The surface covered by the binder lay on an archaeal DUF2110 family protein, where helices, strands and loops brought hydrophobic side chains together with acidic and basic ones. The binder was a nanobody (VHH), and its variants were ranked round by round against the working design, the best one up to that point. Nothing was measured experimentally: both the structures and the effects on binding were computational predictions.

Target sequence: MENVYYFEEKERKDVIKILESEQDDFFKRMGFTVRESDLLGSVRKGYFLYLKANSEELDRAEKKLEGLALKKLMGEEKKIISAAFAREEENAACGMGMIFG

Starting nanobody sequence: AVQLQASGGGFVQPGGSLRLSCAASGFTDDDLIMGWFRQAPGKEREFVSWILMFFGIGYYEDSVKGRFTISRDNSKNTVYLQMNSLRAEDTATYYCAADRNLEDHRNPEEYGYWGQGTQVTVSS

Structure prediction before any mutation:
């Protein structure tokens, strides 16, 4: 299962502090991917946070992210951005870039 | 309340171009999804294109990909559909639509807000 969040540059420090915490390695063990939103086709500057795990881990992740100014993507926004992350993983072997649009 | 006003239709020869506009009012944030649909006489309304208004990311029906471009101007709350290389099969009434939190942006039944149609006729 997948969750996708968007956050702005002003939130980046707080988000990264949680994701890379030395006292809580939850996200390091689960894995996460962060990409600049304009590289995925957004006209809004900022970042997407992509999480892929089972539903229990995703619920715990969301609880740890509570209080941060994140926009959780739903519906087709989530599907489109999740697919871009999945394609990036699949296309790395030939050096071809991701294309949105 | 959200109100949509579509414009820019007309009569054009095959290979020509038109630019449709849909002005939206009444939303309090950028979380709208806006789309273009079309309906030819005797046919069901079909998906053409949609755009995530917040991110500016668009998607197209395969038959128009490469010929049509959807874009937005959030300062005017307006979405545009640039239609190039028009063909007779593009003849239809074009409708813009909007909603929030859709599960399937291609499904017209999920949109709650609709503009009036604008006619596009492609004929020699």
């Amino acid at each position: 299962m997948e969750n996708v969040y968007y956050f702005e540059e002003k939130e980046r420090k707080d988000v990264i502090k949680i994701l890379e915490s030395e006292q809580d390695d939850f996200f390091k063990r689960m894995g996460f991917t962060v990409r600049e939103s304009d590289l995925l086709g957004s006209v809004r500057k900022g970042y997407f946070l992509y999480l892929k795990a089972n539903s229990e881990e995703l619920d715990r992740a969301e609880k740890k992210l509570e209080g941060l100014a994140l926009k959780k993507l739903m519906g087709e926004e989530k599907k489109i951005i999740s697919a871009a992350f999945a394609r990036e993983e699949e296309n790395a072997a030939c050096g071809m870039g991701m294309i949105f649009g | 309340a959200v109100q949509l006003q579509a414009s820019g239709g007309g009569f054009v020869q095959p290979g020509g171009s038109l630019r449709l506009s849909c002005a939206a009012s009444g939303f309090t944030d950028d979380d709208l999804i806006m789309g273009w649909f079309r309906q030819a006489p005797g046919k069901e309304r079909e998906f053409v294109s949609w755009i995530l208004m917040f991110f500016g990311i668009g998607y197209y029906e395969d038959s128009v990909k490469g010929r049509f471009t959807i874009s937005r101007d959030n300062s005017k709350n307006t979405v545009y559909l640039q239609m190039n290389s028009l063909r007779a099969e593009d003849t239809a009434t074009y409708y813009c639509a909007a909603d929030r939190n859709l599960e399937d942006h291609r499904n017209p039944e999920e949109y709650g807000y609709w503009g009036q149609g604008t006619q596009v006729t492609v004929s020699s």

Residues were numbered sequentially along each chain, not by an antibody scheme. At the start, the binder's CDR1 paired with target Arg44 and Lys71. CDR2 lay between the target's Gly41 to Arg44 loop and the helix bearing Glu77 and Ile80, and CDR3 met target Glu76 and Lys79. All mutations were in the binder.

Round 1 modeled Leu52Ile, at a CDR2 position that rested against target Glu77, and the mutation appeared to leave binding unaffected. Isoleucine kept that contact, suggesting that either branching pattern fitted, although the salt bridge from binder Asp30 to target Arg44 was lost. The starting sequence remained the working design.

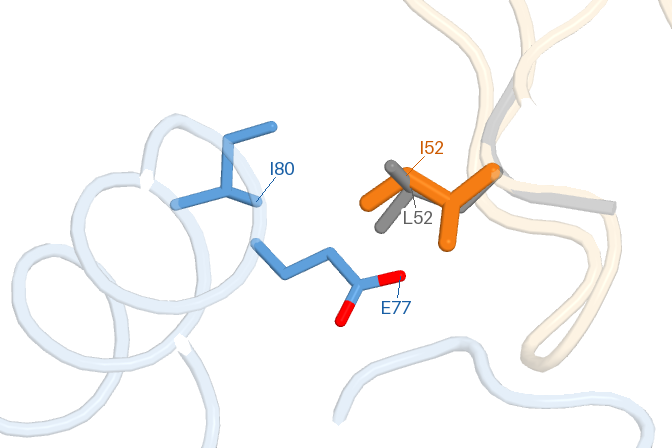
Leu52Ile beside target Glu77 and Ile80, with the old side chain in gray, the new one in orange and target residues in blue. The close-ups each come from a single predicted structure, whose polar contacts are dashed; the text goes by what most predictions agree on, which may be fewer bonds.

In round 2, Asp31Asn removed a CDR1 charge that had formed a salt bridge with target Lys71. The change seemed to do nothing to predicted binding and was not kept. Asparagine hydrogen-bonded to the same lysine, which probably compensated.

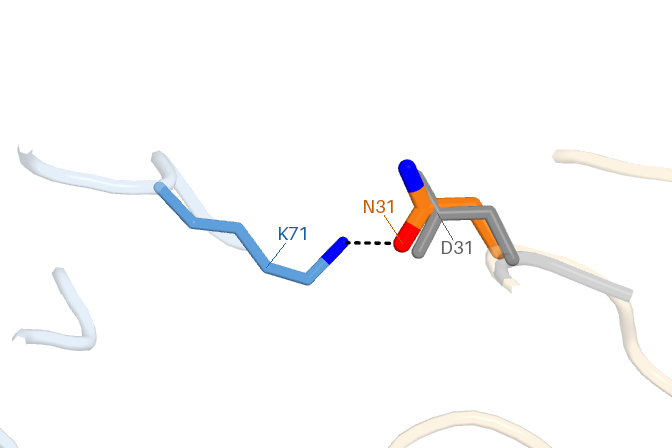
Asp31Asn beside target Lys71.

Round 3 modified the binder through Phe55His and Ile57Val. Phe55 had nestled among target Tyr6, Ser42, Phe48, Lys71, Leu73 and Glu77, with a main-chain hydrogen bond to Val43, while Ile57 lay against Gly41 and Ser42. Predicted affinity fell sharply, and no reliable complex was obtained. A smaller, more polar ring may have suited that largely hydrophobic site poorly, but the two mutations were not separated.

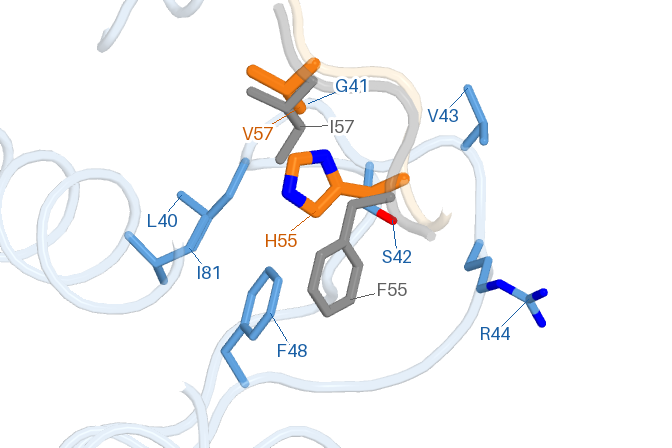
Phe55His and Ile57Val laid onto the earlier design's pose, with target Leu40 to Arg44, Phe48 and Ile81.

Round 4 combined Trp50Ile and His105Tyr, whose original side chains touched target Ile80 and Glu76, respectively. Bearing both, the binder was predicted to bind with about unchanged strength, and neither was carried forward. Ile50 only grazed Ile80, whereas Tyr105 reached Ile80 and Glu76. CDR3 gained backbone hydrogen bonds with Glu76 and binder Asp30 lost its salt bridge, so gains and losses may have balanced.

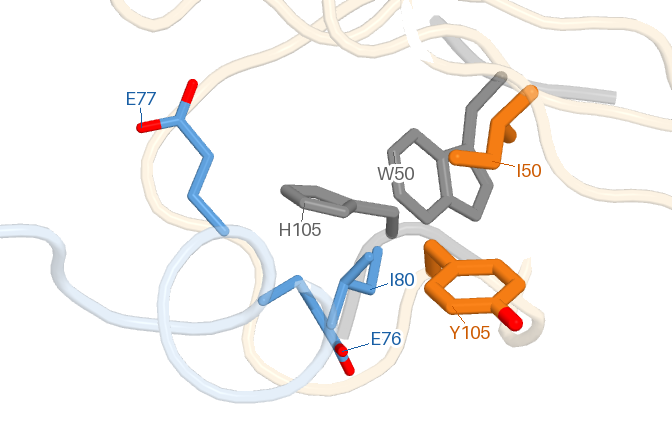
Trp50Ile and His105Tyr with target Glu76, Glu77 and Ile80.

Round 5 modeled Gly56Tyr, where the glycine had made marginal contact with target Val43, and it appeared to impair binding. The variant could not be placed with confidence. This part of CDR2 may have needed glycine's small size or backbone freedom.

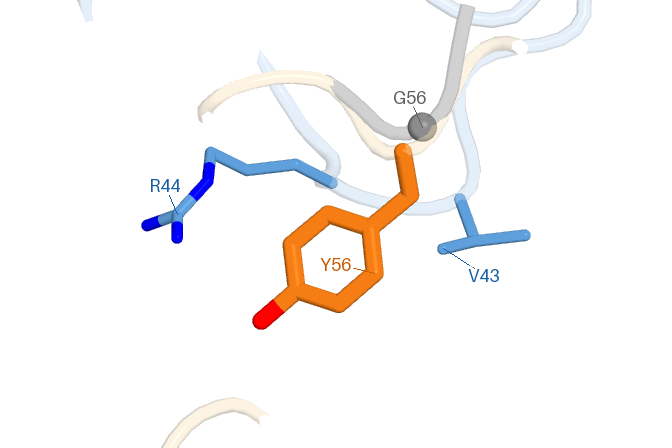
Gly56Tyr near target Val43 and Arg44.

In round 6, Leu52Asn put an amide in place of the leucine against target Glu77. The change seemed to make no difference to computed binding, and leucine stayed. Asn52 touched and hydrogen-bonded to Glu77, while binder Ile57 exchanged target Gly41 for Ile80 and Ile81. Position 52 apparently accepted polar and nonpolar side chains of similar size.

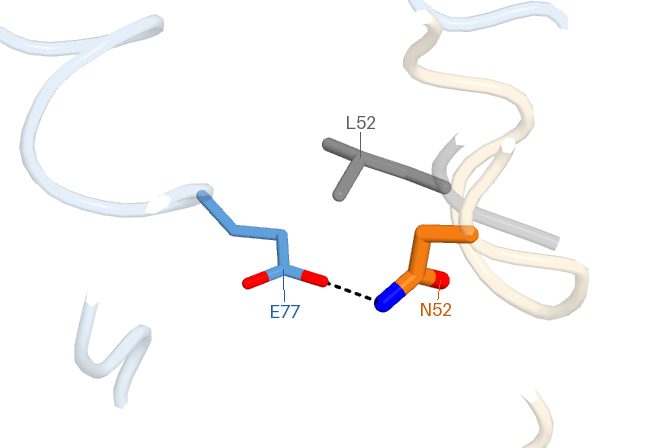
Leu52Asn beside target Glu77.

Round 7 altered CDR1 through Asp30Ser and Asp31Phe, replacing the acids paired with target Arg44 and Lys71. Predicted affinity dropped steeply, and the binder's placement became uncertain. Either the lost charge complementarity or the bulky phenylalanine could have been responsible.

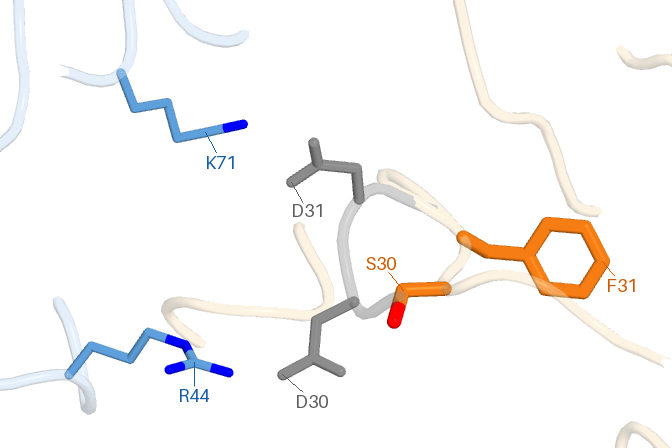
Asp30Ser and Asp31Phe laid onto the earlier design's pose, with target Arg44 and Lys71.

Round 8 introduced Asp30Asn alone, neutralizing the partner of target Arg44. With this mutation the binder was expected to bind about as strongly as before, and the working design stood. Asn30 merely brushed target Glu77, and the neighboring bridge from binder Asp31 to Lys71 also disappeared. The CDR1 salt bridges therefore seemed dispensable, making their loss an incomplete explanation of round 7.

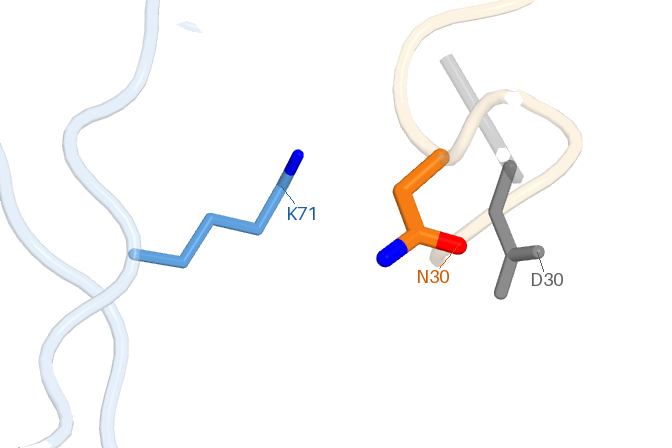
Asp30Asn with target Lys71, the old binder laid onto the new pose.

Round 9 modeled Ile57Lys, at the residue lying against target Gly41 and Ser42, and it appeared to weaken binding. No dependable arrangement emerged. A long, charged side chain was probably a poor substitute for compact nonpolar packing on this loop.

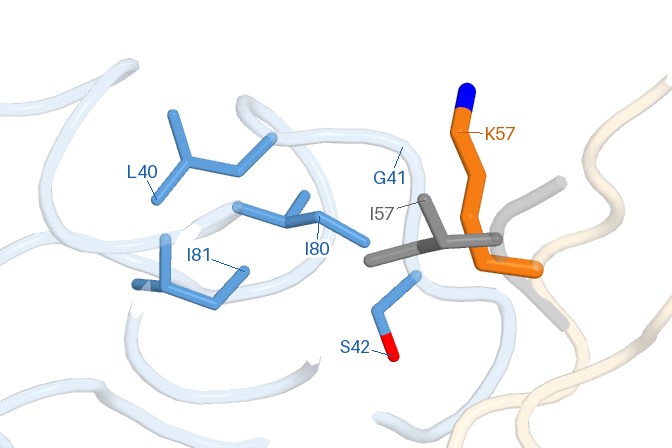
Ile57Lys with target Leu40, Gly41, Ser42, Ile80 and Ile81.

In round 10, Phe55Arg replaced the ring seated against target Tyr6, Phe48 and Leu73. The change seemed to hurt predicted binding badly, leaving no trustworthy model of the complex. Burying a positive charge among these residues, close to target Arg44, was likely to be costly.

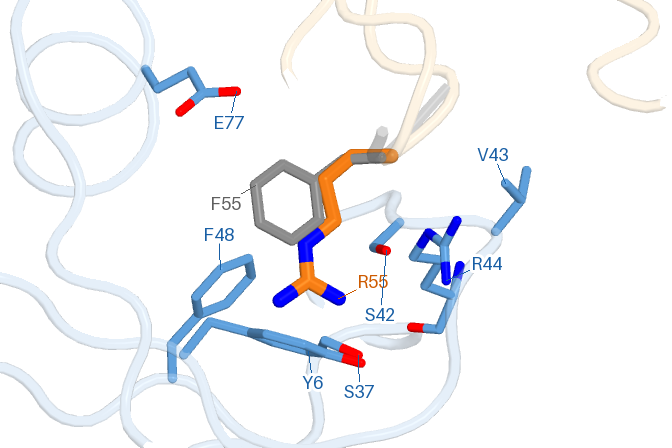
Phe55Arg laid onto the earlier design's pose, with target residues including Tyr6, Arg44 and Phe48.

Round 11 modified the binder through Asp31Gly and Phe55Tyr, affecting the salt bridge to target Lys71 and the ring in the hydrophobic site. Computed affinity fell, and the new contacts could not be assigned reliably. Added flexibility in CDR1, a buried hydroxyl, or both might have accounted for the decline.

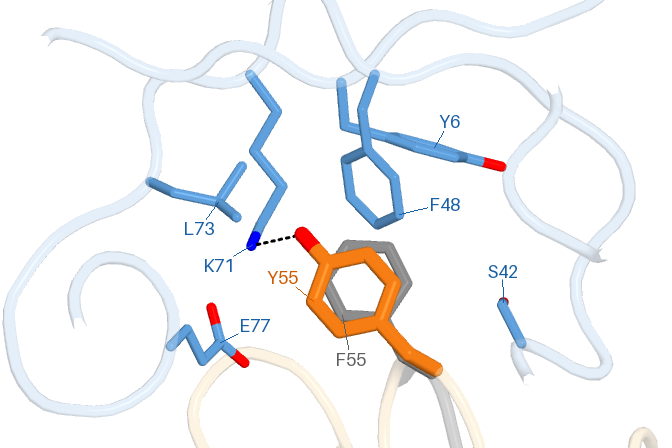
Phe55Tyr among target Tyr6, Ser42, Phe48, Lys71, Leu73 and Glu77.

Round 12 introduced Phe54Leu. The phenylalanine had lain against target Tyr6, Arg44 and Lys71, with a backbone hydrogen bond to Arg44. Bearing leucine, the binder was predicted to bind much less strongly and had no well-defined position on the target. Hydrophobicity alone seemed insufficient here, perhaps because a flat ring fitted better against the long basic side chains.

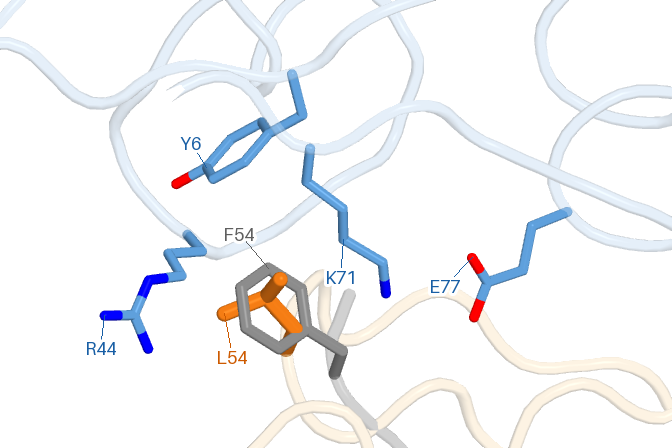
Phe54Leu with target Tyr6, Arg44, Lys71 and Glu77.

Round 13 modeled Trp50Ile by itself, shrinking the side chain that met target Ile80, and it appeared to enhance binding. The variant became the working design. Ile50 scarcely reached Ile80, but binder Leu102 and Asp104 gained backbone hydrogen bonds with target Glu76, and Leu102 also leaned against it. The smaller residue may have let CDR3 settle onto the helix. By comparison, His105Tyr seemed to have offset this benefit in round 4.

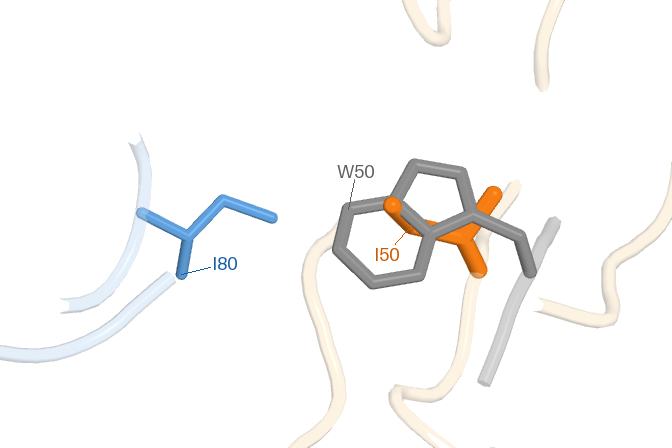
Trp50Ile beside target Ile80.

In round 14, Leu32Tyr changed a CDR1 residue that had no persistent contact with the target. It seemed to help predicted binding and joined Ile50 in the working design. The tyrosine also stayed clear of the target, so the contacts did not explain the gain.

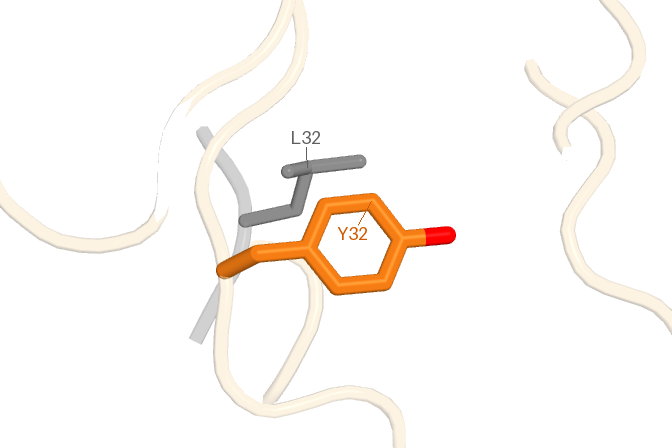
Leu32Tyr, with no target residue close enough to be drawn.

Round 15 altered the binder through Asp31Glu and Phe54Gly. Asp31 had paired with target Lys71 while sitting near the like-charged Glu77, and Phe54 still covered Tyr6, Arg44 and Lys71. Predicted affinity fell. Glu31 bridged to Arg44 and Lys71, but binder Asp30 lost its salt bridge and Gly54 hardly met Arg44. The new pairing possibly failed to repay the lost ring, though neither mutation was isolated.

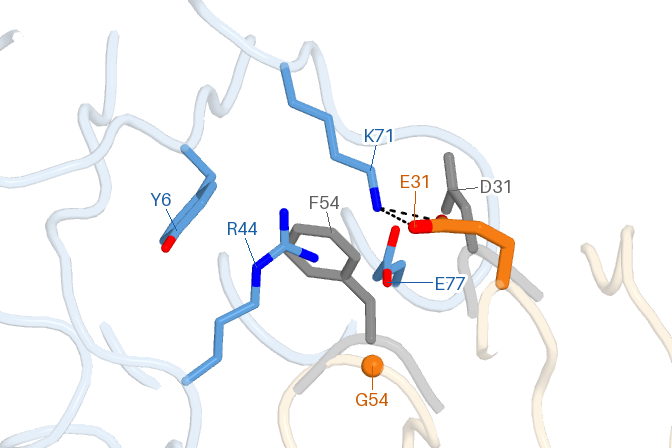
Asp31Glu and Phe54Gly with target Tyr6, Arg44, Lys71 and Glu77.

Round 16 introduced Phe54Ser, removing the same ring from target Tyr6, Arg44 and Lys71. Carrying serine, the binder was predicted to bind less strongly. Ser54 hydrogen-bonded to target Glu77, and binder Phe55 left Lys71 for contacts with Ser42 and Arg44. In this Ile50 background, the polar bond apparently did not make up for the aromatic packing.

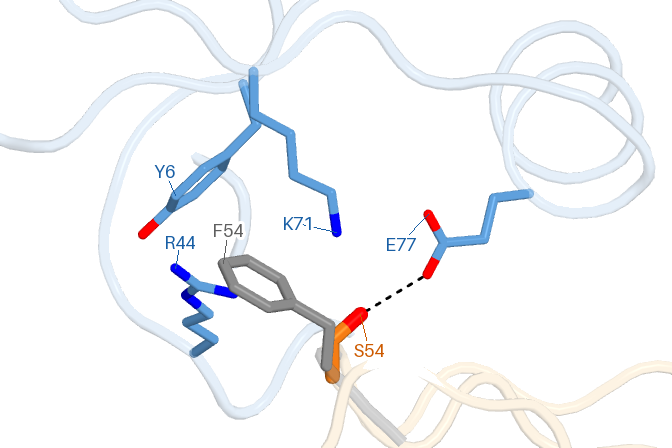
Phe54Ser with target Tyr6, Arg44, Lys71 and Glu77.

Round 17 modeled Ile50Trp together with Phe54Ser, replacing the isoleucine that skimmed target Ile80 and the ring on Tyr6, Arg44 and Lys71. The pair appeared to enhance binding greatly and entered the working design, which retained Tyr32. The binder shifted on the target: Trp50 rested on Ile80, and Ser54 both touched and hydrogen-bonded to Glu77. CDR1 gave up its salt bridges, and binder Asp31 instead bonded to the backbone of target Glu76. Only Trp50 distinguished this variant from that of round 16, yet isoleucine had been preferred in round 13. The positions therefore seemed coupled, with tryptophan perhaps supporting a placement that the small serine permitted.

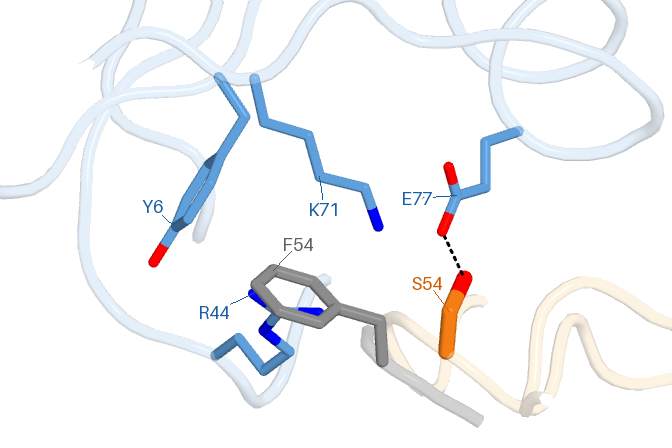
The Phe54Ser mutation of this pair, with target Tyr6, Arg44, Lys71 and Glu77.

In round 18, Gly56Pro replaced the glycine, now in light contact with target Gly41 and Val43. The change seemed to hurt predicted binding. Proline met target Leu39 and Leu40, with a main-chain hydrogen bond to the latter, but the binder moved and its Asp31 lost a bond to the Glu77 backbone. As with tyrosine, the loop probably could not keep the shape that glycine allowed.

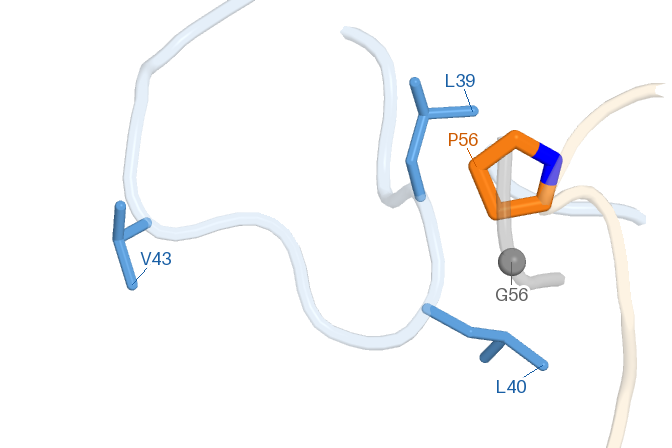
Gly56Pro with target Leu39, Leu40 and Val43.

Round 19 modified the binder through Phe55Tyr alone. The phenylalanine had been surrounded by target Tyr6, Ser42, Arg44, Phe48, Leu73, Glu77 and Ile81, with backbone hydrogen bonds to Ser42 and Val43. Predicted affinity fell sharply, and no convincing complex was found. The site seemed to lack either room or a bonding partner for even an added hydroxyl.

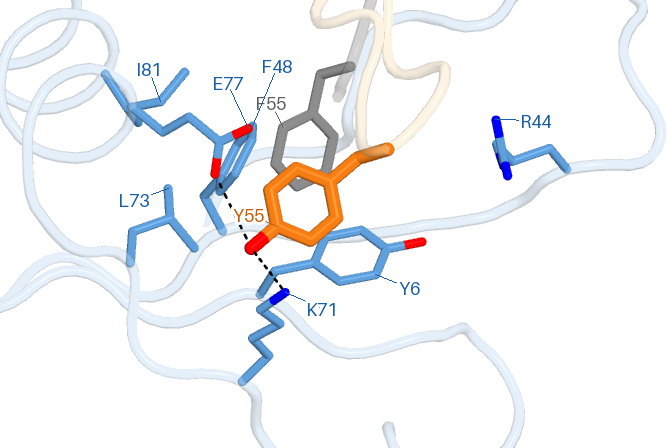
Phe55Tyr among target residues including Tyr6, Phe48, Leu73 and Ile81.

The best design overall was that of round 17, which differed from the start by Leu32Tyr and Phe54Ser, position 50 having returned to tryptophan. It ranked far above the start in predicted binding, and its interface was modeled with confidence.

Final nanobody sequence: AVQLQASGGGFVQPGGSLRLSCAASGFTDDDYIMGWFRQAPGKEREFVSWILMSFGIGYYEDSVKGRFTISRDNSKNTVYLQMNSLRAEDTATYYCAADRNLEDHRNPEEYGYWGQGTQVTVSS

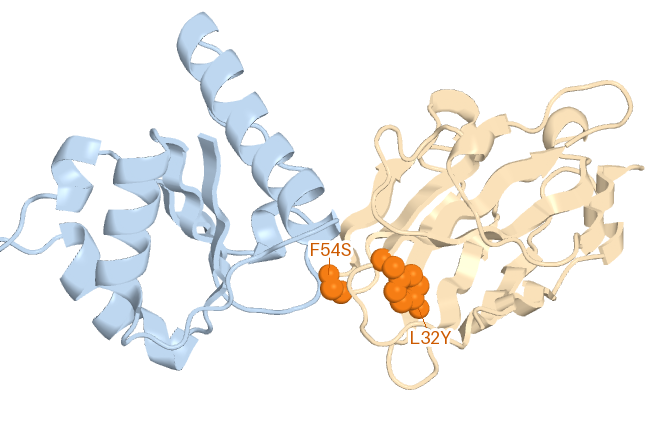
The whole final complex, with the target in pale blue, the binder in pale orange and the side chains that differ from the start as orange spheres.

Taken together, the predictions favored an interface carried by CDR2. Its core was binder Phe55, with an unsubstituted ring against target Tyr6, Phe48, Leu73 and Ile81 and backbone hydrogen bonds to the loop at Ser42 and Val43. Beside it, they favored glycine at 56 and nonpolar isoleucine at 57. On the target helix, the preferred combination was a large Trp50 against Ile80 with a small, hydrogen-bonding Ser54 at Glu77, supported by binder Asp31, Ile33 and CDR3 around Glu76. Tyr32 was favored without a direct contact, position 52 tolerated the medium-sized residues tried in the starting arrangement, and salt bridges to target Arg44 and Lys71 were not required. The predictions argued against polar or charged replacements at 55, bulk or rigidity at 56, lysine at 57, and serine at 30 combined with phenylalanine at 31. They supported giving up the ring at 54 only when serine there was accompanied by tryptophan at 50.